Client: The target is a SinR family protein from the Rhizobium/Agrobacterium group.

Target sequence: MTKYFSIATEGMTAAEEKTLAEAWRSYGWWHGIANFWLLRDHTEKMTAASIRDTIRSVAPTARVMVLDVEPATWAGSSLNQANREWLKSYWPPEGK

Starting binder: NSLKSLEENARLYYIAKEIAKEIFYKIAKEEGIPEEKIEYYFDKYFLYIPSPPAEISEEEIKKFLEKVIKEFIEEIKNQ

Computed backbone of the complex, before any changes:
């Protein structure tokens, strides 16, 4: 079962965010809103704690919250088309 | 299939990054963004382009990135 995570951050620099995206290049991630990431892990090995630790190693002074979630529906506003297409393809569809 | 899907996502990420870089630099220069700041802004705004769907073509990536990048350049100009 693919695992899904919602991630809120505060205080990351652009360089730190770039490093994080590179670390996750082999996974599905979404960062269409500032300070907010969605991550999907089809290997099922990640946990909320391991994701927090990865972020902490990249950005040791940032504030971080990671939620291990079971997505039911989603809704967005003012998202560009690329970000909407990612959600449709890799995140449980709106309304199931 | 999960290893194959990981490899394909990584490949698409780097393709999208290269295309985004070309388009971003072109439009940023046209709109008067200082050349010494273009790399900083590119690195910052590329993060808002998600890891692409496995089936999206390079041509589709280019079309979407042109629209998205114009939006981000306008945001930069209004800071």
């Amino acid at each position: 079962m693919t695992k899904y995570f919602s991630i809120a951050t505060e205080g990351m620099t652009a360089a730190e965010e770039k490093t994080l995206a590179e670390a996750w290049r082999s996974y599905g991630w979404w960062h269409g809103i500032a300070n907010f990431w969605l991550l999907r892990d089809h290997t099922e090995k990640m946990t909320a704690a391991s994701i927090r630790d990865t972020i902490r190693s990249v950005a040791p002074t940032a504030r971080v919250m990671v939620l291990d979630v079971e997505p039911a529906t989603w809704a967005g506003s003012s998202l560009n088309q690329a970000n909407r297409e990612w959600l449709k393809s890799y995140w449980p569809p709106e309304g199931k | 299939n999960s290893l194959k899907s990981l490899e394909e996502n990584a490949r698409l990420y780097y393709i999208a990054k290269e295309i985004a870089k070309e388009i971003f630099y072109k439009i940023a220069k046209e709109e008067g963004i200082p050349e010494e700041k273009i790399e900083y802004y590119f690195d910052k705004y590329f993060l808002y382009i998600p890891s692409p769907p496995a089936e999206i073509s390079e041509e589709e990536i280019k079309k979407f990135l042109e629209k998205v990048i114009k939006e981000f350049i306008e945001e930069i100009k209004n800071q």

Consultant: All structures and binding effects here are computed, not measured.

Client: The first round makes the binder swaps L3E, K4R, A10E and K67E. A10 rests against target R25, K67 grazes target Q81, and L3 and K4 have no lasting contact.

Consultant: Predicted affinity rises, making this the reference, the design that further swaps build on. E3 and E10 form salt bridges with target R40 and R25 respectively, and R4 makes a backbone hydrogen bond with target H42. Pairing acids with arginines probably helps, though no swap is isolated.

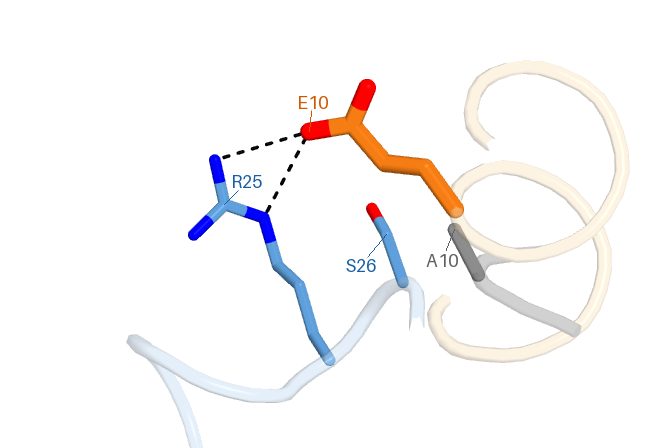
A10E near target R25 and S26, with the old side chain gray, the new one orange and target residues blue. Each close-up shows one of several predicted models, with close polar atoms joined by dashes; a bond that most other predictions lack is treated as absent in the text.

Client: What about D43N? In helix 2, D43 forms a salt bridge with target K18.

Consultant: It ranks lower, so the reference stays. No reliable binding pose emerges. Asparagine is similar in size but neutral, which suggests the charge matters.

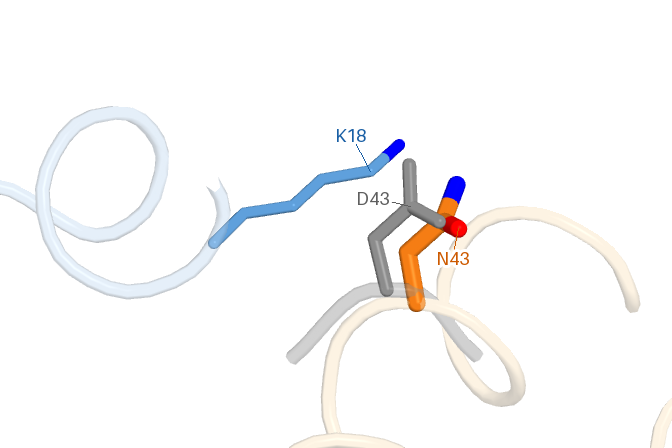
D43N beside target K18.

Client: And Y48S? Y48, in helix 2, lies against target H31, G32, I33 and A34, and has a backbone hydrogen bond with target N83.

Consultant: Predicted affinity is about unchanged, and Y48 stays. Serine keeps the N83 bond but loses the packing, so the ring apparently adds little.

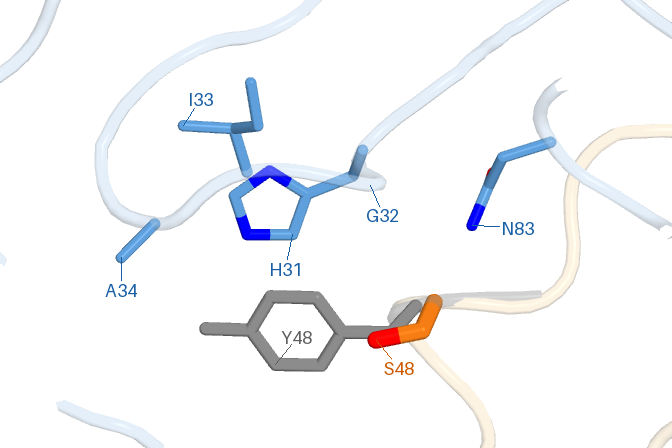
Y48S with target H31 through A34 and N83.

Client: Next come E10L, Y13A, D43S and E71D. E10 pairs with target R25, D43 with target K18, and E71 brushes target N80. Y13 sits against target E22, R25 and W29, hydrogen bonding to E22.

Consultant: This is a far poorer predicted binder, with no dependable pose. Removing salt bridges and an aromatic ring together may be too much, but the blame cannot be divided.

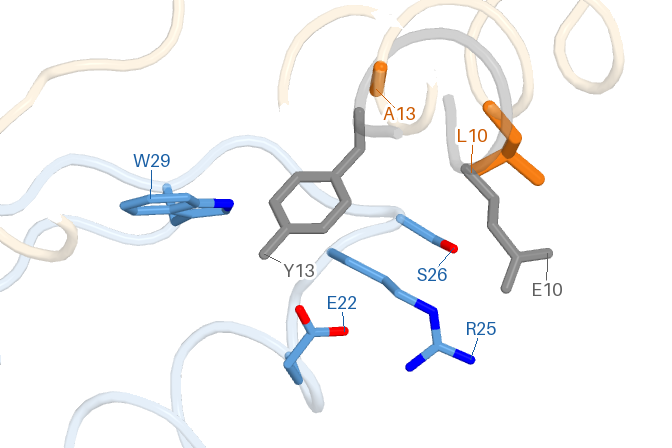
Y13A and E10L, overlaid on the earlier pose, near target E22, R25 and W29.

Client: How does Y48Q fare, replacing the ring that covers target H31 through A34?

Consultant: It ranks about level with the reference, which stays. Glutamine keeps the backbone bond with target N83 and adds a hydrogen bond to target N80. Again the ring seems dispensable.

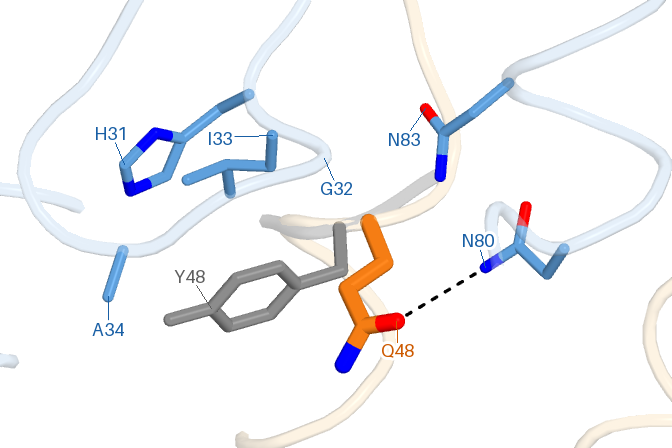
Y48Q with target H31 through A34, N80 and N83.

Client: What about F64Q? In helix 3, F64 leans on target A82.

Consultant: Predicted affinity increases greatly, and Q64 joins the reference. It still touches A82, while binder Y48 gains a backbone hydrogen bond with target N80. A polar side chain may suit the neighborhood of target Q81 and E85 better than a hydrophobic ring.

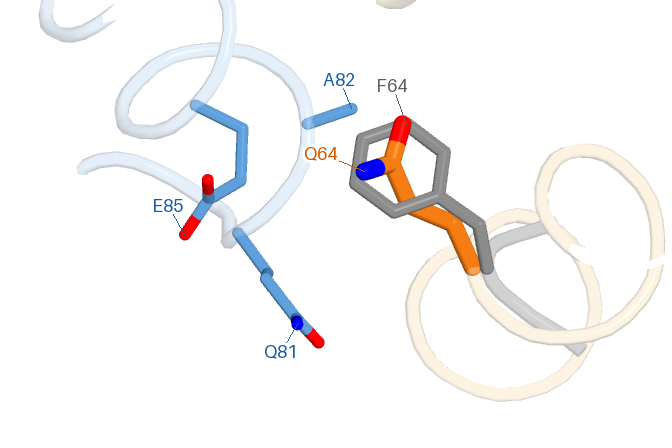
F64Q beside target Q81, A82 and E85.

Client: And Y14I with E67A? Y14, in helix 1, hydrogen bonds to target E22 and R25 and rests on R25. E67 only skims target Q81.

Consultant: The pair ranks far lower. I14 has no persistent contact, while A67 still skims Q81. Losing tyrosine's reach and hydroxyl is the likelier cause, though the swaps are not separated.

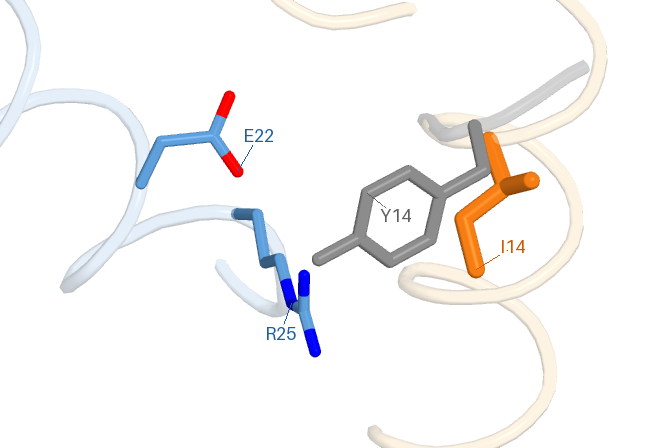
Y14I near target E22 and R25.

Client: The next round combines L6K and D43E. In helix 1, L6 nestles against target S26, Y27, H42 and T43, with a backbone hydrogen bond to S26. D43 pairs with target K18.

Consultant: Predicted affinity decreases, and neither swap is kept. E43 preserves the salt bridge. K6 gains a hydrogen bond to Y27 but gives up the H42 contact and S26 bond, possibly a poor trade in this setting.

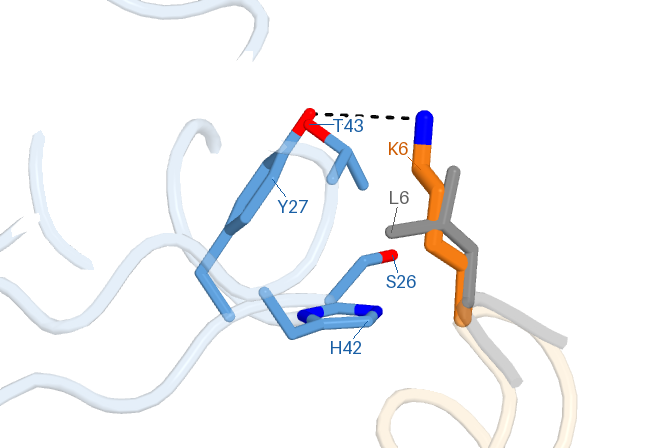
L6K among target S26, Y27, H42 and T43.

Client: What does L6K do alone, replacing that same leucine against target S26, Y27, H42 and T43?

Consultant: It makes a far poorer predicted binder than the reference. Lysine makes the same trade, and binder Y48 and Q64 lose their links to target N80 and A82. So L6K could account for the previous round's decline without any harm from D43E.

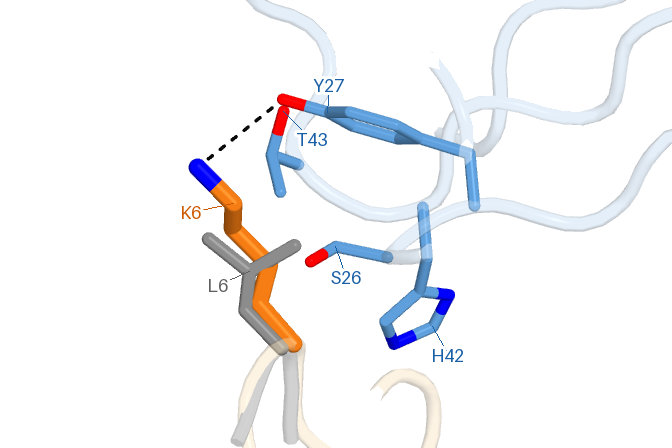
L6K with target S26, Y27, H42 and T43.

Client: Now N9G, K17E, D43N and A54M. N9 hydrogen bonds to the backbone of target S26, K17 pairs with target E22, and D43 with target K18. Loop residue A54 has a backbone bond with target Y90.

Consultant: Predicted affinity falls steeply. G9 hardly reaches the target, N43 loses K18, and M54 keeps its bond. E17 pairs with K18 but sits near the like-charged E22. Binder E3 also loses its bridge to target R40, so several losses plausibly add up.

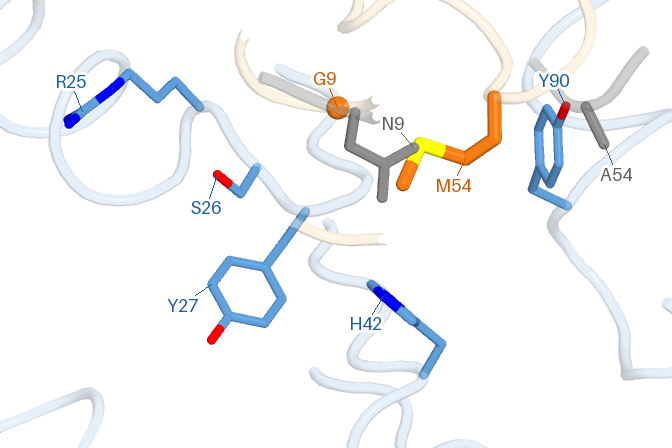
N9G and A54M with target R25, S26, Y27, H42 and Y90.

Client: What about L6K with I56D? L6 occupies its patch around target S26 and Y27, while loop residue I56 has no regular target contact.

Consultant: This ranks far higher and becomes the reference. K6 makes the same contacts as before, and D56 has no steady ones. Nearby, binder P52 and P53 gain contacts with target Y90, and A54 with target E85, though binder L47 and S51 lose some. Since L6K alone ranks far lower, I56D makes the difference, at least alongside K6. It may reposition the loop, but no direct contact explains it.

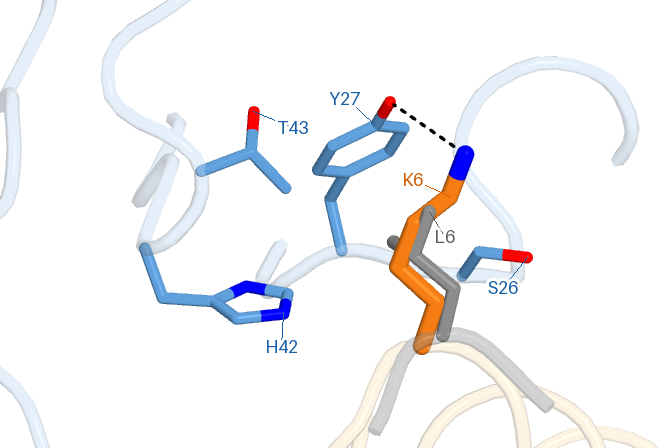
L6K beside target S26, Y27, H42 and T43.

Client: And P50I? In that loop, P50 tucks against target W30, A82, N83 and W86.

Consultant: Predicted affinity decreases sharply. I50 merely grazes target W29, and binder Y48 loses its backbone bond with N83. Proline's compact ring probably both fits by the tryptophans and shapes the loop.

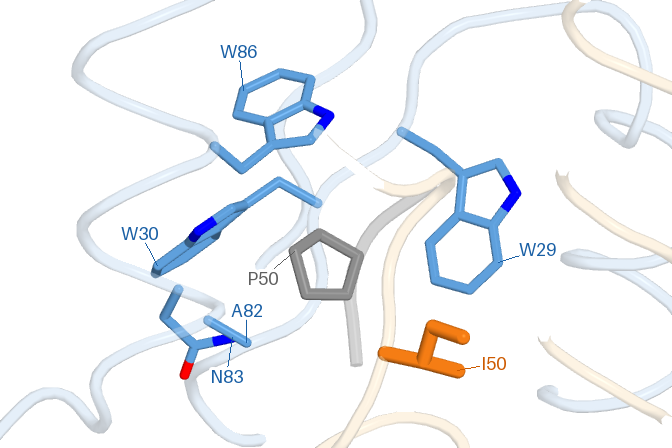
P50I with target W29, W30, A82, N83 and W86.

Client: How about Y13I with A54V? Y13 touches target E22, R25 and W29, and A54 now rests on target E85.

Consultant: The result is a much poorer predicted binder that cannot be placed reliably. Isoleucine cannot supply tyrosine's hydrogen bond to E22, a plausible cause, although valine may contribute.

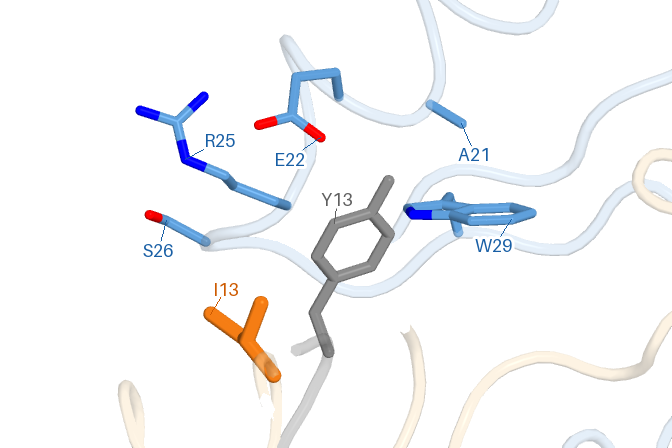
Y13I, overlaid on the earlier pose, near target E22, R25 and W29.

Client: Then E55K and Q64R? Loop residue E55 brushes target E85, and Q64 contacts target A82.

Consultant: They rank far lower. K55 skims target S89, and R64 lies against A82 and E85 without forming a salt bridge. Binder R4 and P52 lose contacts with target Y90, and Y48 loses its bond with target N80. The added positive charge may unsettle this region, but neither swap is isolated.

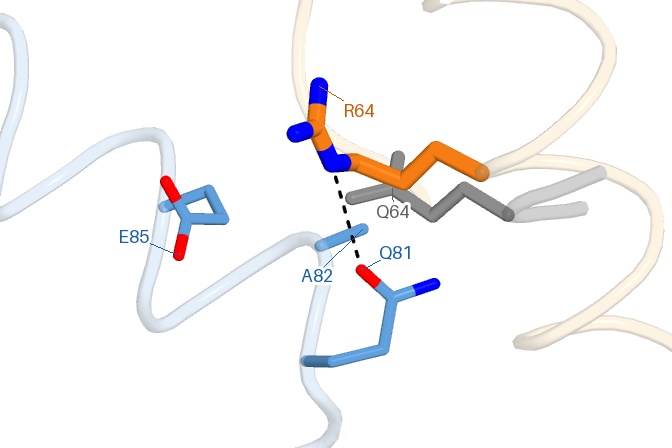
Q64R beside target Q81, A82 and E85.

Client: What of E3T, S5H, Y14N and P50R? E3 bonds to target T2 and R40, S5 grazes target H42, Y14 bonds to target E22 and R25, and P50 sits against target W30, A82, N83 and W86.

Consultant: Predicted affinity falls a long way, and no trustworthy pose remains. Earlier rounds make the loss of P50 and Y14 the main suspects.

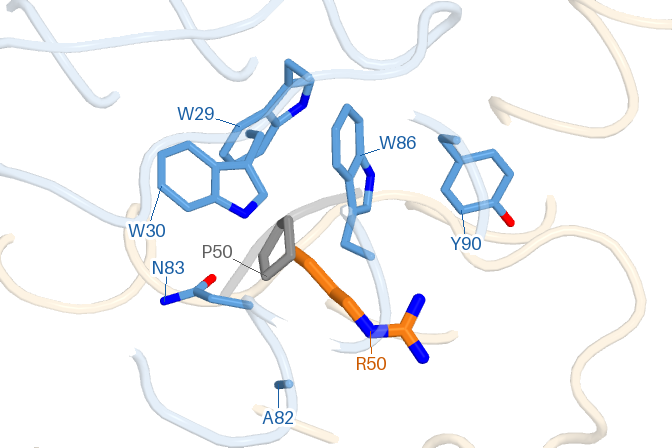
P50R among target W29, W30, A82, N83, W86 and Y90.

Client: And S51I? Loop residue S51 lies against target W29, bonds to it backbone to backbone, and has a backbone bond with target W86.

Consultant: That ranks far lower, with no convincing pose. A bulkier, branched side chain probably keeps the backbones from approaching closely.

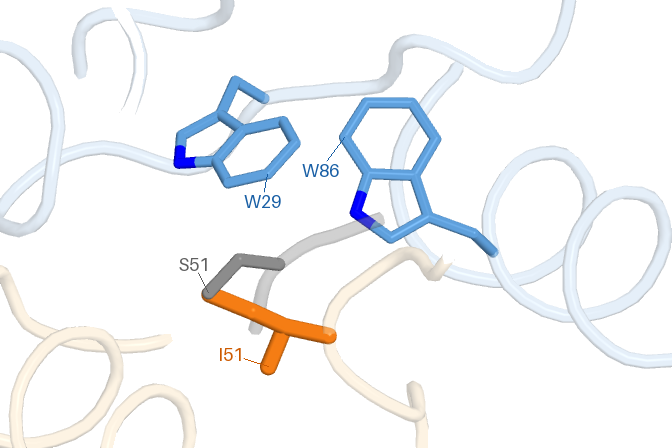
S51I beside target W29 and W86.

Client: Which design is best overall?

Consultant: The reference carrying L3E, K4R, L6K, A10E, I56D, F64Q and K67E. It is a far better predicted binder than the start, with a confidently modelled interface.

Final binder: NSERSKEENERLYYIAKEIAKEIFYKIAKEEGIPEEKIEYYFDKYFLYIPSPPAEDSEEEIKKQLEEVIKEFIEEIKNQ

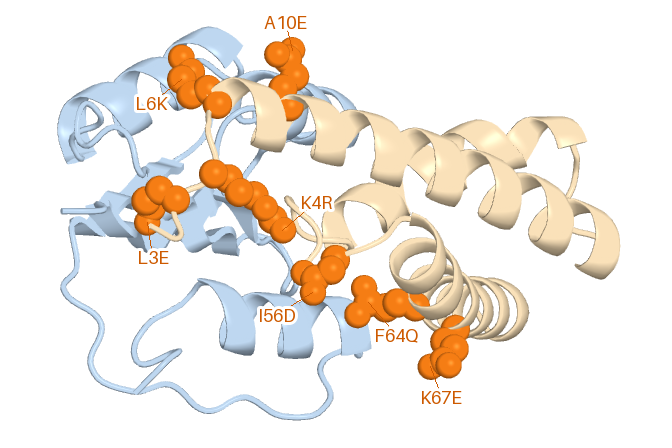
The whole final complex, with the target pale blue, the binder pale orange and side chains changed from the start as orange spheres.

Client: So what does this target want from a binder?

Consultant: The predictions most clearly favor proline at binder position 50, against target W30 and W86, and a small residue such as serine at 51, beside target W29. They also favor an acid at binder position 43 for target K18. Combined swaps suggest, less firmly, tyrosines at binder positions 13 and 14 for target E22 and R25, and acids at 3 and 10 for target R40 and R25.

Elsewhere on the binder, they prefer glutamine to phenylalanine at 64, and favor lysine at 6 only together with aspartate at 56. Position 48 tolerates serine or glutamine, both of which keep its backbone bond with target N83. The predictions argue against bulky replacements at 50 or 51, neutralizing 43, and combinations that remove either helix 1 tyrosine at the interface or put positive charges at 55 and 64.